Biochemist: A lone methionine sits among the charged side chains of a mostly helical patch on our target, arsenate reductase from Alphaproteobacteria.

The target sequence is: MTIYGIKNCDTVRKALKWAEEQGIAHEFHDFRKKPVSENRVKRWDEAVGRNKLVNKRGTTYRKLDEDSRAALEAGEPYTMLRDEPTLMKRPIFELSDTIIVGFTASEQCEILGKLK

The starting binder, a nanobody, is: EVQLVESGGGLVQPGGSLTLSCAASGFSFFFYKMAWYRQAPGKKRELVAGIKNTGRTNYADSVKGRFTISRDNAKNSVYLQMNSLRAEDTAVYYCAARRSLFKDETEYSYWGQGTLVTVSS

Computed backbone of the complex, before any changes:
């Protein structure tokens, strides 16, 4: 299992601690330090949808130029999310062919169900 | 690596027309405002025309109605159609790119090498 996010994010730290406590084999990828590819962002978008993937409540989203915000809402481009990963919700869990976004009790239950 | 490569400059008579092209590579073209600047001998570089990723344009007063900027996002290219050329349009024309992702991004960071346009009888 790979956990994507930003190391200093509270929710990401909680997810990493939870995975350790559950005994789940995992890797962490800080997408601020090492950008993800456009193809990986596209895979995430196709799996969960733009509304789940984009962090509309963040300061990065609020700073967007009006034209850039409209383009992001129209479903393109993945280069924007690659280059400004704080536009994405975190953590993102990648399990084989399954993508899970967020860290509520619902996501935790879904992750444990997939890892049997 | 980022590249902006201008082409289409040359010698033309007054009243003539030229089309300048700028091919861009090495960056996410869609999120950049593109512009043409020019610099005549002994003068400072000045804005000629700009175009946002959405196609919205702006022009210097001296070229309004004579010049048309356009872009093709699929070809990563920007164009300047110059009509009714005058001697004062003689200059080196530069393609420029500015990231236009956030509200506070206002400075052009990438520049081409330039293409010379000479308007002379």
């Amino acid at each position: 299992m790979t956990i994507y996010g930003i190391k200093n994010c509270d929710t990401v730290r909680k997810a990493l601690k939870w995975a350790e406590e559950q005994g789940i084999a995992h890797e962490f990828h800080d997408f601020r330090k090492k950008p993800v590819s456009e193809n990986r962002v596209k895979r995430w978008d196709e799996a969960v949808g733009r509304n789940k993937l984009v962090n509309k409540r963040g300061t990065t989203y609020r700073k967007l130029d009006e034209d850039s915000r409209a383009a992001l809402e129209a479903g393109e481009p993945y280069t924007m999310l690659r280059d400004e990963p704080t536009l994405m919700k975190r953590p993102i869990f990648e399990l084989s062919d399954t993508i899970i976004v967020g860290f509520t009790a619902s996501e935790q239950c879904e992750i444990l169900g997939k890892l049997k | 690596e980022v590249q902006l490569v201008e082409s289409g400059g040359g010698l033309v008579q007054p009243g003539g027309s030229l089309t300048l092209s700028c091919a861009a590579s090495g960056f996410s073209f869609f999120f950049y405002k593109m512009a043409w600047y020019r610099q005549a001998p002994g003068k400072k570089r000045e804005l000629v025309a700009g175009i946002k990723n959405t196609g919205r344009t702006n022009y210097a007063d001296s070229v309004k109605g004579r010049f048309t900027i356009s872009r093709d996002n699929a070809k990563n290219s920007v164009y300047l159609q110059m009509n009714s050329l005058r001697a004062e349009d003689t200059a080196v024309y530069y393609c420029a790119a500015r990231r236009s992702l956030f509200k506070d991004e206002t400075e052009y960071s990438y520049w081409g090498q330039g293409t010379l346009v000479t308007v002379s009888s």

What holds them together?

Structural biologist: Every structure and outcome here is computed, and none of these binders has been made or assayed. Numbering runs sequentially along each chain, without an antibody scheme, and mutations are always in the binder. Its CDR3 lays Leu101, Phe102 and Lys103 along target Lys63 to Asp65. CDR1 covers target Pro77 and that methionine, Met80, while CDR2 meets target Asp67.

Biochemist: Does the variant with Phe102 to Gln and Lys103 to Trp lose affinity?

Structural biologist: Yes, a large loss is predicted. In the starting design, our baseline, Phe102 rests against target Thr60, Lys63, Leu64 and Glu84, and Lys103 makes a backbone hydrogen bond with target Lys63. The variant cannot be placed reliably. Polar glutamine may be a poor substitute for the ring, or tryptophan may be too bulky.

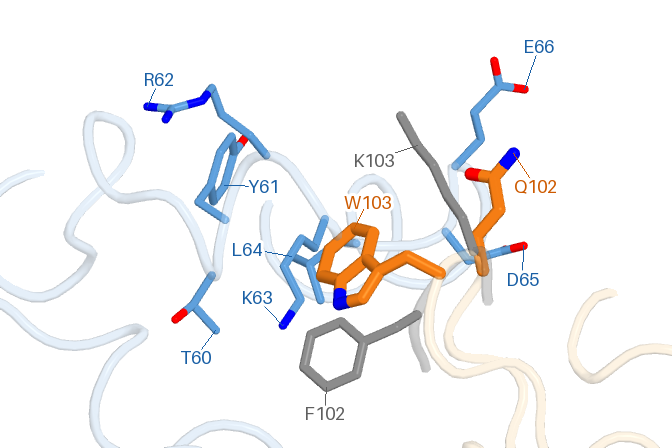
Phe102 to Gln and Lys103 to Trp, overlaid on the baseline pose, with old side chains gray, new ones orange and target Thr60 through Glu66 blue. Throughout, dashed lines are the polar contacts of just the one model drawn; only those that persist from model to model count as bonds in the text.

Biochemist: Is binding diminished with Ser100 to Asn and Leu101 to Thr?

Structural biologist: Yes, predicted binding is diminished. Both original residues hydrogen-bond through their backbones to target Ser68, and Leu101 touches target Leu64, Met80 and Glu84. No dependable pose emerges, but shorter, more polar threonine would plausibly cover that greasy patch less well.

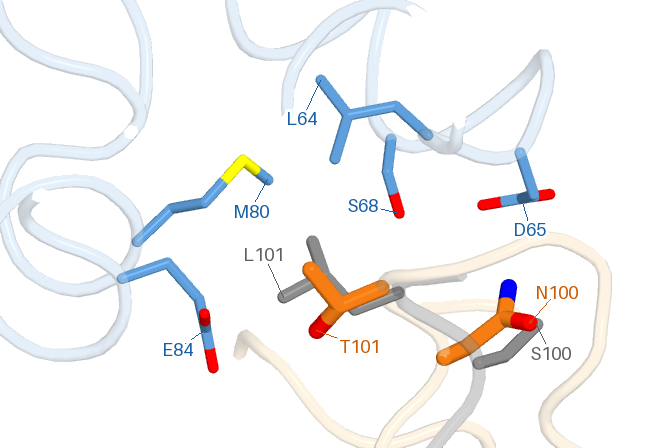
Ser100 to Asn and Leu101 to Thr, with target Leu64, Ser68 and Met80.

Biochemist: True or false: combining Ser28 to Asp, Phe31 to Asn, Lys52 to Glu and Thr54 to Asn strengthens binding.

Structural biologist: False; modelled binding gets weaker, and the new contacts are uncertain. In the baseline, Ser28 lies near target Asp83, Phe31 touches target Met80, and Thr54 touches target Asp67, which forms a salt bridge with Lys52. Putting acids near those aspartates probably causes repulsion.

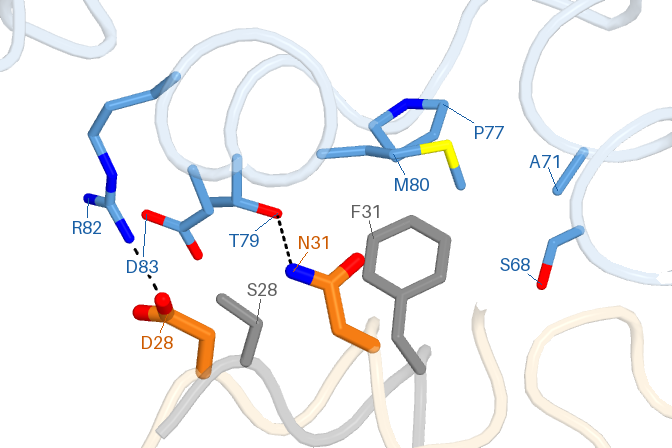
Ser28 to Asp and Phe31 to Asn, with target Met80, Arg82 and Asp83.

Biochemist: Verdict on Thr54 to Val with Asp104 to Gly?

Structural biologist: Beneficial, by prediction, so both enter the baseline. Valine leans on target Asp67 as threonine does, and position 104 has no lasting contact either way. Elsewhere, Ser28 settles against target Asp83, and Lys103 against target Asp65. Glycine may relax the loop or remove an unwelcome charge, but neither mutation is isolated.

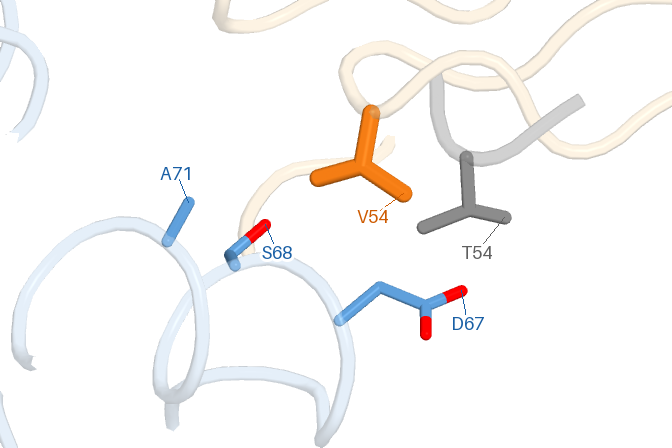
Thr54 to Val, with target Asp67, Ser68 and Ala71.

Biochemist: Does Phe30 to Leu with Leu101 to Ile favour binding or disfavour it?

Structural biologist: It disfavours predicted binding. Baseline Phe30 lies against target Pro77 and Met80, and Leu101 against target Leu64. Both replacements are hydrophobic, yet the variant finds no convincing position, which suggests that shape matters too.

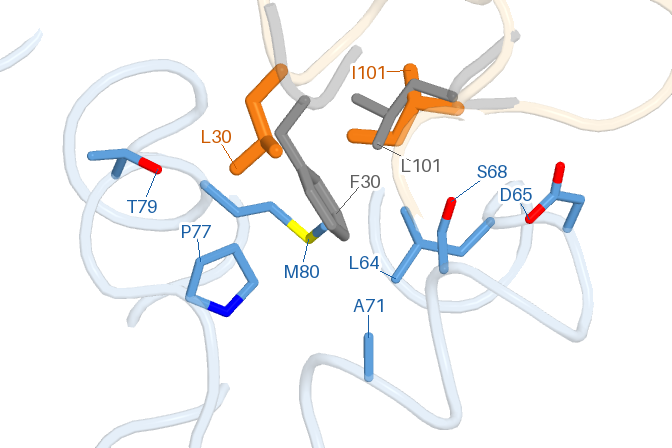
Phe30 to Leu and Leu101 to Ile, with target Leu64, Pro77 and Met80.

Biochemist: Rank Val54 to Phe plus Lys103 to Pro against the baseline: which binds more strongly?

Structural biologist: The baseline, by a wide computed margin. There Val54 touches target Asp67, and the Lys103 backbone pairs with that of target Lys63. The variant's placement is unclear, but proline lacks an amide hydrogen and constrains the chain, so it could disrupt that pairing.

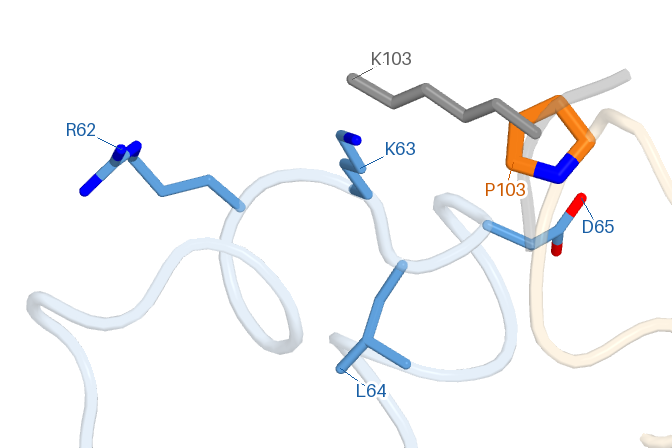
Lys103 to Pro, with target Arg62 through Asp65.

Biochemist: Does Ser100 to Tyr with Phe102 to Ser cost affinity?

Structural biologist: Yes, predicted affinity falls sharply, with no trustworthy pose. Ser100 only grazes target Asp65 and Ser68, where tyrosine may not fit. Serine at 102 would also leave bare much of the target surface around Leu64 that the ring covers.

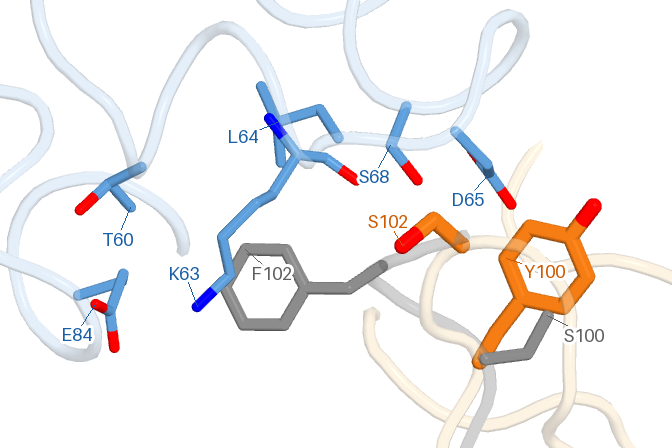
Ser100 to Tyr and Phe102 to Ser, overlaid on the baseline pose, with target Thr60, Leu64 and Ser68.

Biochemist: Is binding diminished by Ser28 to Glu, Arg56 to Lys, Ser100 to Asn and Leu101 to Ala?

Structural biologist: Yes, greatly, in the prediction. Baseline Ser28 hydrogen-bonds to target Asp83, Arg56 forms a salt bridge with target Asp67, and Leu101 touches target Leu64. The new arrangement is unresolved, though repulsion at 28 and lost hydrophobic bulk at 101 are reasonable suspects.

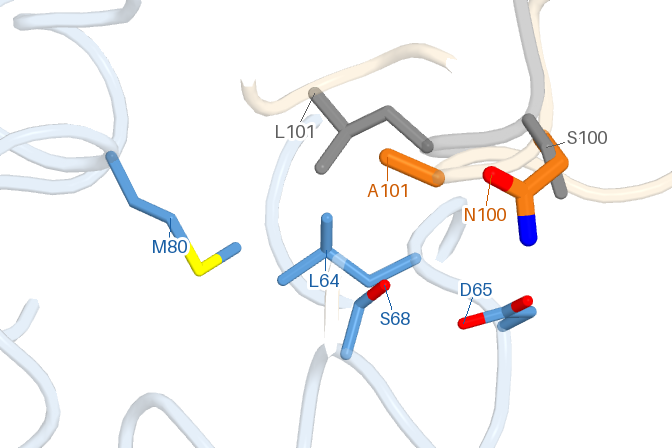
Ser100 to Asn and Leu101 to Ala, with target Leu64, Asp65 and Ser68.

Biochemist: True or false: Val54 to Phe with Lys103 to Val strengthens binding.

Structural biologist: False; it is predicted to weaken. Phe54 reaches target Ala71 as well as Asp67. Val103 keeps the backbone bond to target Lys63 but loses contact with Leu64. Other contacts shift, with Phe31 gaining target Thr79 and Asn53 losing its hydrogen bond to target Ser68. With the same Phe54, valine fares less badly than proline, perhaps because the backbone pairing survives.

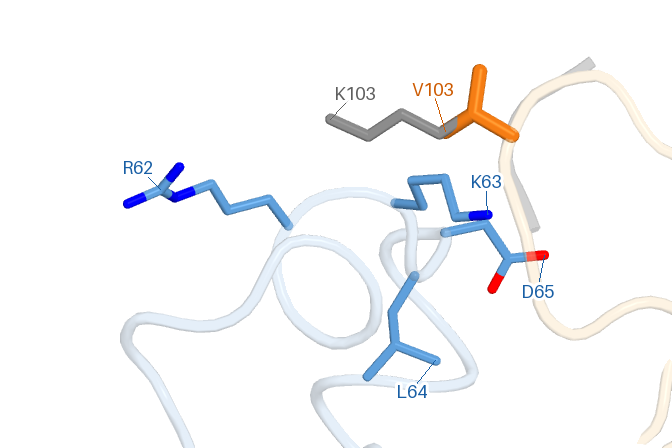
Lys103 to Val, with target Arg62 through Asp65.

Biochemist: Verdict on Lys52 to Asn, Asn53 to Gln, Phe102 to Val and Lys103 to Met?

Structural biologist: Severely detrimental, as modelled, and no clear binding mode remains. Neutral asparagine cannot replace the salt bridges from Lys52 to target Asp65 and Asp67, and valine offers target Leu64 less surface than Phe102. The bond from Asn53 to target Ser68 is also at risk, so the cause may be shared.

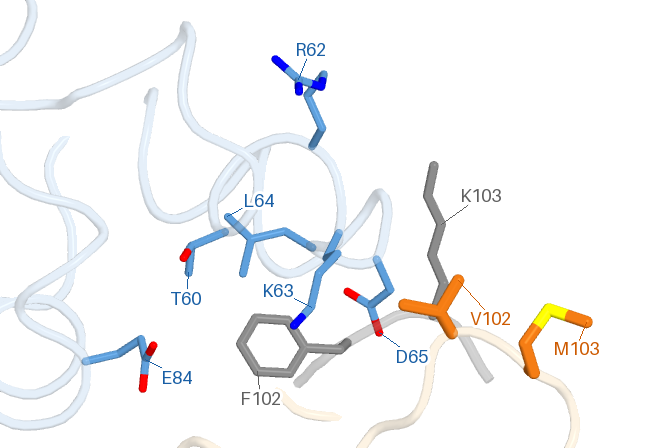
Phe102 to Val and Lys103 to Met, overlaid on the baseline pose, with target Thr60, Lys63 and Leu64.

Biochemist: Does Val54 to Leu with Leu101 to Asp favour binding or disfavour it?

Structural biologist: It is expected to disfavour it strongly. Leucine adds bulk beside target Asp67, while aspartate puts a negative charge where Leu101 meets target Leu64 and Asp65. The pose is uncertain, but burying an acid beside another acid is usually costly.

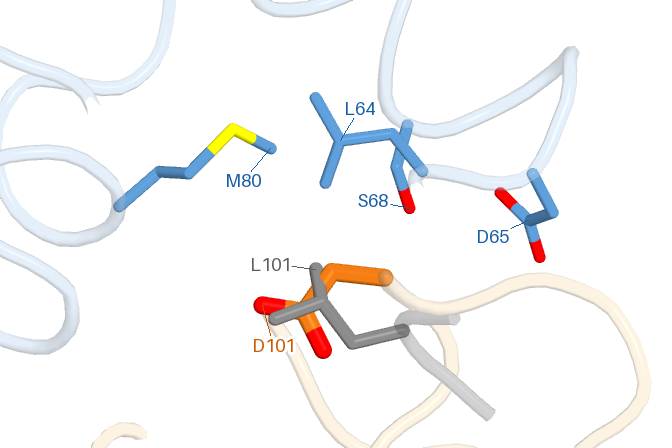
Leu101 to Asp, with target Leu64, Asp65 and Met80.

Biochemist: Which binds more strongly, the baseline or Ser28 to Gly with Phe31 to Asn?

Structural biologist: The variant appears stronger in the prediction and becomes the baseline. Phe31 lies across target Met80, Asp83 and Glu84, whereas Asn31 touches target Thr79 and hydrogen-bonds to Asp83. Gly28 gives up serine's bond to that aspartate. Phe30 gains target Ala71 and Thr79, though Leu101 leaves target Leu64. A small amide may suit this acidic edge better than a ring. Asn31 also appears in the weaker variant with Asp28 and Glu52, so context seems to matter.

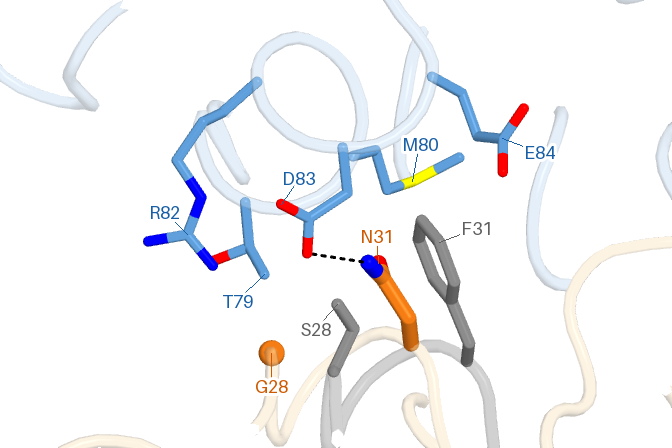
Ser28 to Gly and Phe31 to Asn, with target Thr79, Met80 and Asp83.

Biochemist: Does the variant with Asn31 to Arg, Arg56 to His, Ser100 to Glu and Phe102 to Tyr lose affinity?

Structural biologist: Yes, the computed loss is large, and the geometry is unreliable. It risks both the Asn31 bond to target Asp83 and the Arg56 salt bridge to target Asp67, and brings an acid near target Asp65. Tyrosine's extra hydroxyl cannot be judged separately.

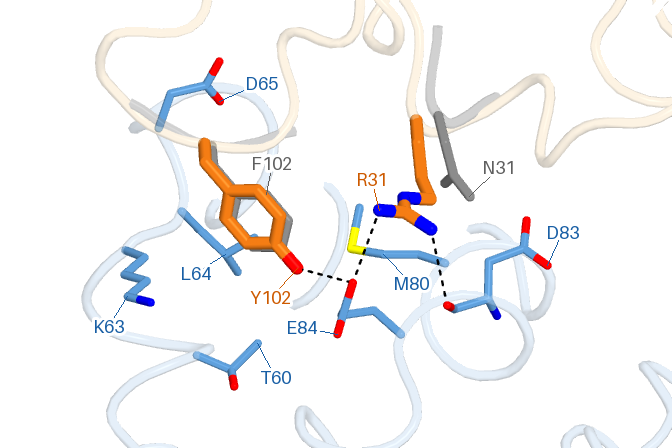
Asn31 to Arg and Phe102 to Tyr, with target Leu64, Asp83 and Glu84.

Biochemist: Is binding diminished with Asn58 to Asp, Arg99 to Ile, Ser100 to Gly and Ser109 to Glu?

Structural biologist: No; predicted binding is enhanced, and all four join the baseline. Ile99 forfeits arginine's salt bridge with target Glu84, Gly100 still only brushes target Asp65 and Ser68, and positions 58 and 109 have no persistent contact before or after. Those contacts do not explain the gain. However, Asn31 and Lys103 acquire hydrogen bonds to the target backbone at Thr79 and Arg62 respectively, so the loops may seat better.

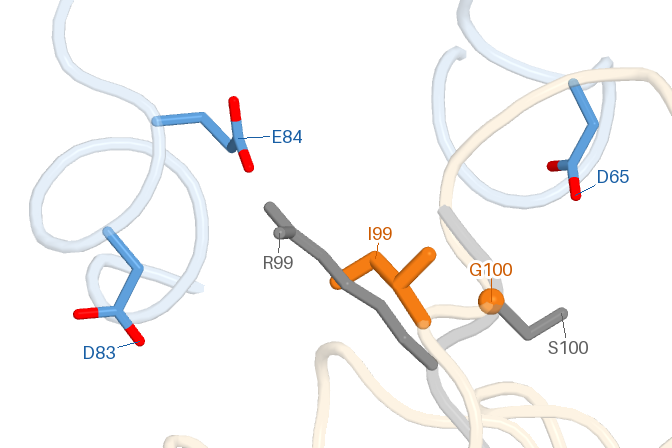
Arg99 to Ile and Ser100 to Gly, with target Asp65, Asp83 and Glu84.

Biochemist: True or false: Arg56 to Leu with Leu101 to Met strengthens binding.

Structural biologist: False; modelled binding gets much weaker. Met101 keeps leucine's contact with target Met80 and adds Leu64 and Glu84, but loses the backbone bond to target Ser68. Leu56 scarcely reaches target Asp67. The missing salt bridge is a plausible cause, although methionine may contribute.

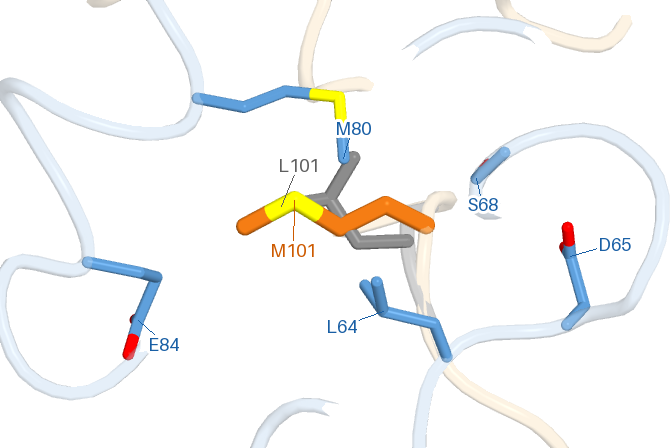
Leu101 to Met, with target Leu64, Met80 and Glu84.

Biochemist: Verdict on Phe30 to Asn, Asn31 to Leu, Asn53 to Gly and Leu101 to Ile?

Structural biologist: Highly detrimental, by prediction. Phe30 spans target Ala71, Pro77, Thr79 and Met80, whereas Asn30 retains only Thr79. Leu31 touches target Asp83 without hydrogen-bonding to it, and Gly53 and Ile101 lose their bonds to target Ser68. New contacts, such as Ile101 against target Leu64, apparently cannot compensate.

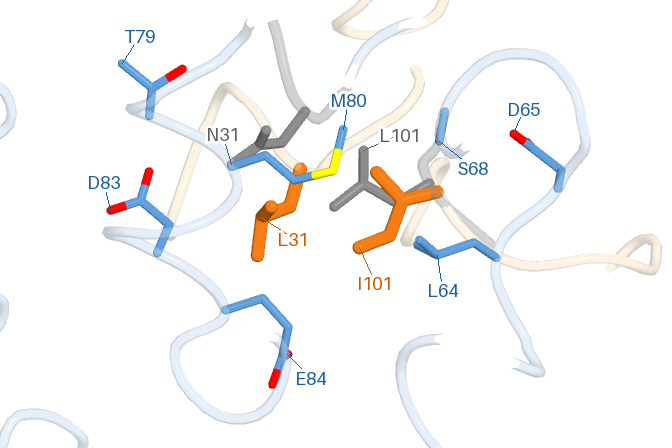
Asn31 to Leu and Leu101 to Ile, with target Leu64, Ser68 and Asp83.

Biochemist: Do Gly28 to Ser, Asn31 to Leu, Leu101 to Gly and Lys103 to Val favour binding or disfavour it?

Structural biologist: They heavily disfavour predicted binding, leaving no settled pose. Leucine and valine cannot reproduce the side-chain hydrogen bonds from Asn31 to target Thr79 and Asp83, or from Lys103 to target Arg62. Glycine at 101 has no side chain to offer target Met80. Any of these could contribute.

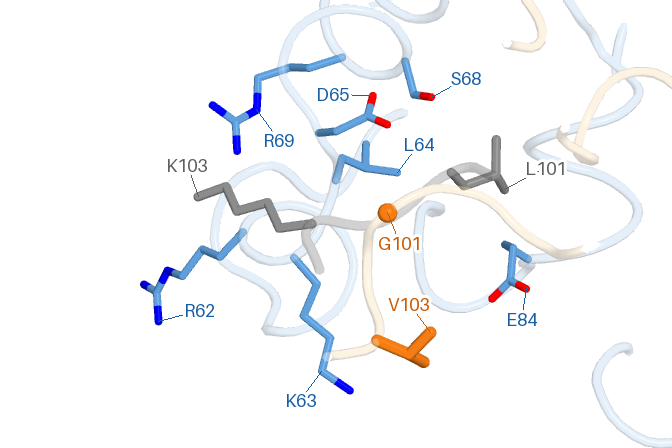
Leu101 to Gly and Lys103 to Val, overlaid on the baseline pose, with target Arg62 through Asp65.

Biochemist: Rank Phe30 to Ile plus Asn31 to Phe against the baseline.

Structural biologist: The baseline is predicted to bind far more strongly. Ile30 makes no stable contact, and Phe31 takes over target Pro77, Thr79 and Met80, giving up asparagine's hydrogen bonds. Binder Lys33 engages target Asp65 and Ser68, while Lys52 and Asn53 lose their respective links to them. Moving the ring along by one residue seems to shift the interface unfavourably.

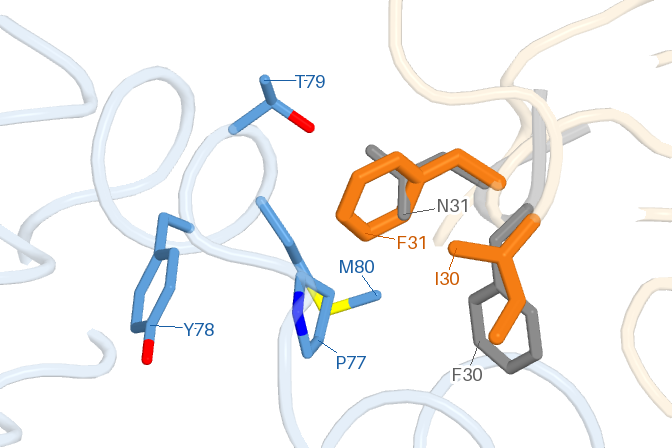
Phe30 to Ile and Asn31 to Phe, with the baseline overlaid on the new pose beside target Pro77 through Met80.

Biochemist: Which design comes out best overall?

Structural biologist: The one carrying Ser28 to Gly, Phe31 to Asn, Thr54 to Val, Asn58 to Asp, Arg99 to Ile, Ser100 to Gly, Asp104 to Gly and Ser109 to Glu. It is predicted to bind far better than the start, with moderate confidence in its interface.

Its sequence is: EVQLVESGGGLVQPGGSLTLSCAASGFGFFNYKMAWYRQAPGKKRELVAGIKNVGRTDYADSVKGRFTISRDNAKNSVYLQMNSLRAEDTAVYYCAARIGLFKGETEYEYWGQGTLVTVSS

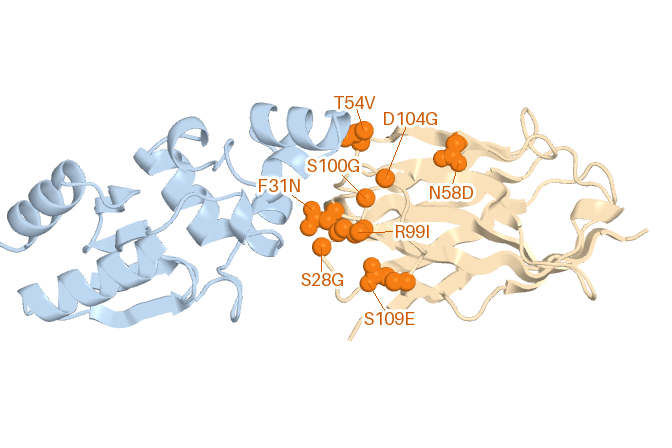
The final complex, with the target pale blue, the binder pale orange and side chains that differ from the start as orange spheres.

Biochemist: So what does this target want from a binder?

Structural biologist: The predictions favour well-fitted hydrophobic side chains: Phe30 over target Pro77 and Met80, Leu101 against that same methionine, and Phe102 by target Thr60 and Leu64. The binder backbone at 101 and 103 pairs with target Asp65 and Lys63, with lysine preferred at 103. Positive Lys52 and Arg56 meet the target's acidic Asp65 and Asp67 patch, while the small amides Asn31 and Asn53 hydrogen-bond to target Asp83 and Ser68 respectively. Compact Val54 and glycines at 28, 100 and 104 accompany the gains, and the salt bridge from 99 appears dispensable.

Because the mutations come in groups, these preferences are inferences. On that footing, the predictions argue against removing the rings at 30 or 102, replacing Leu101, putting proline at 103, enlarging 54, dropping the positive charges at 52 and 56, or setting acids directly against the target's aspartates.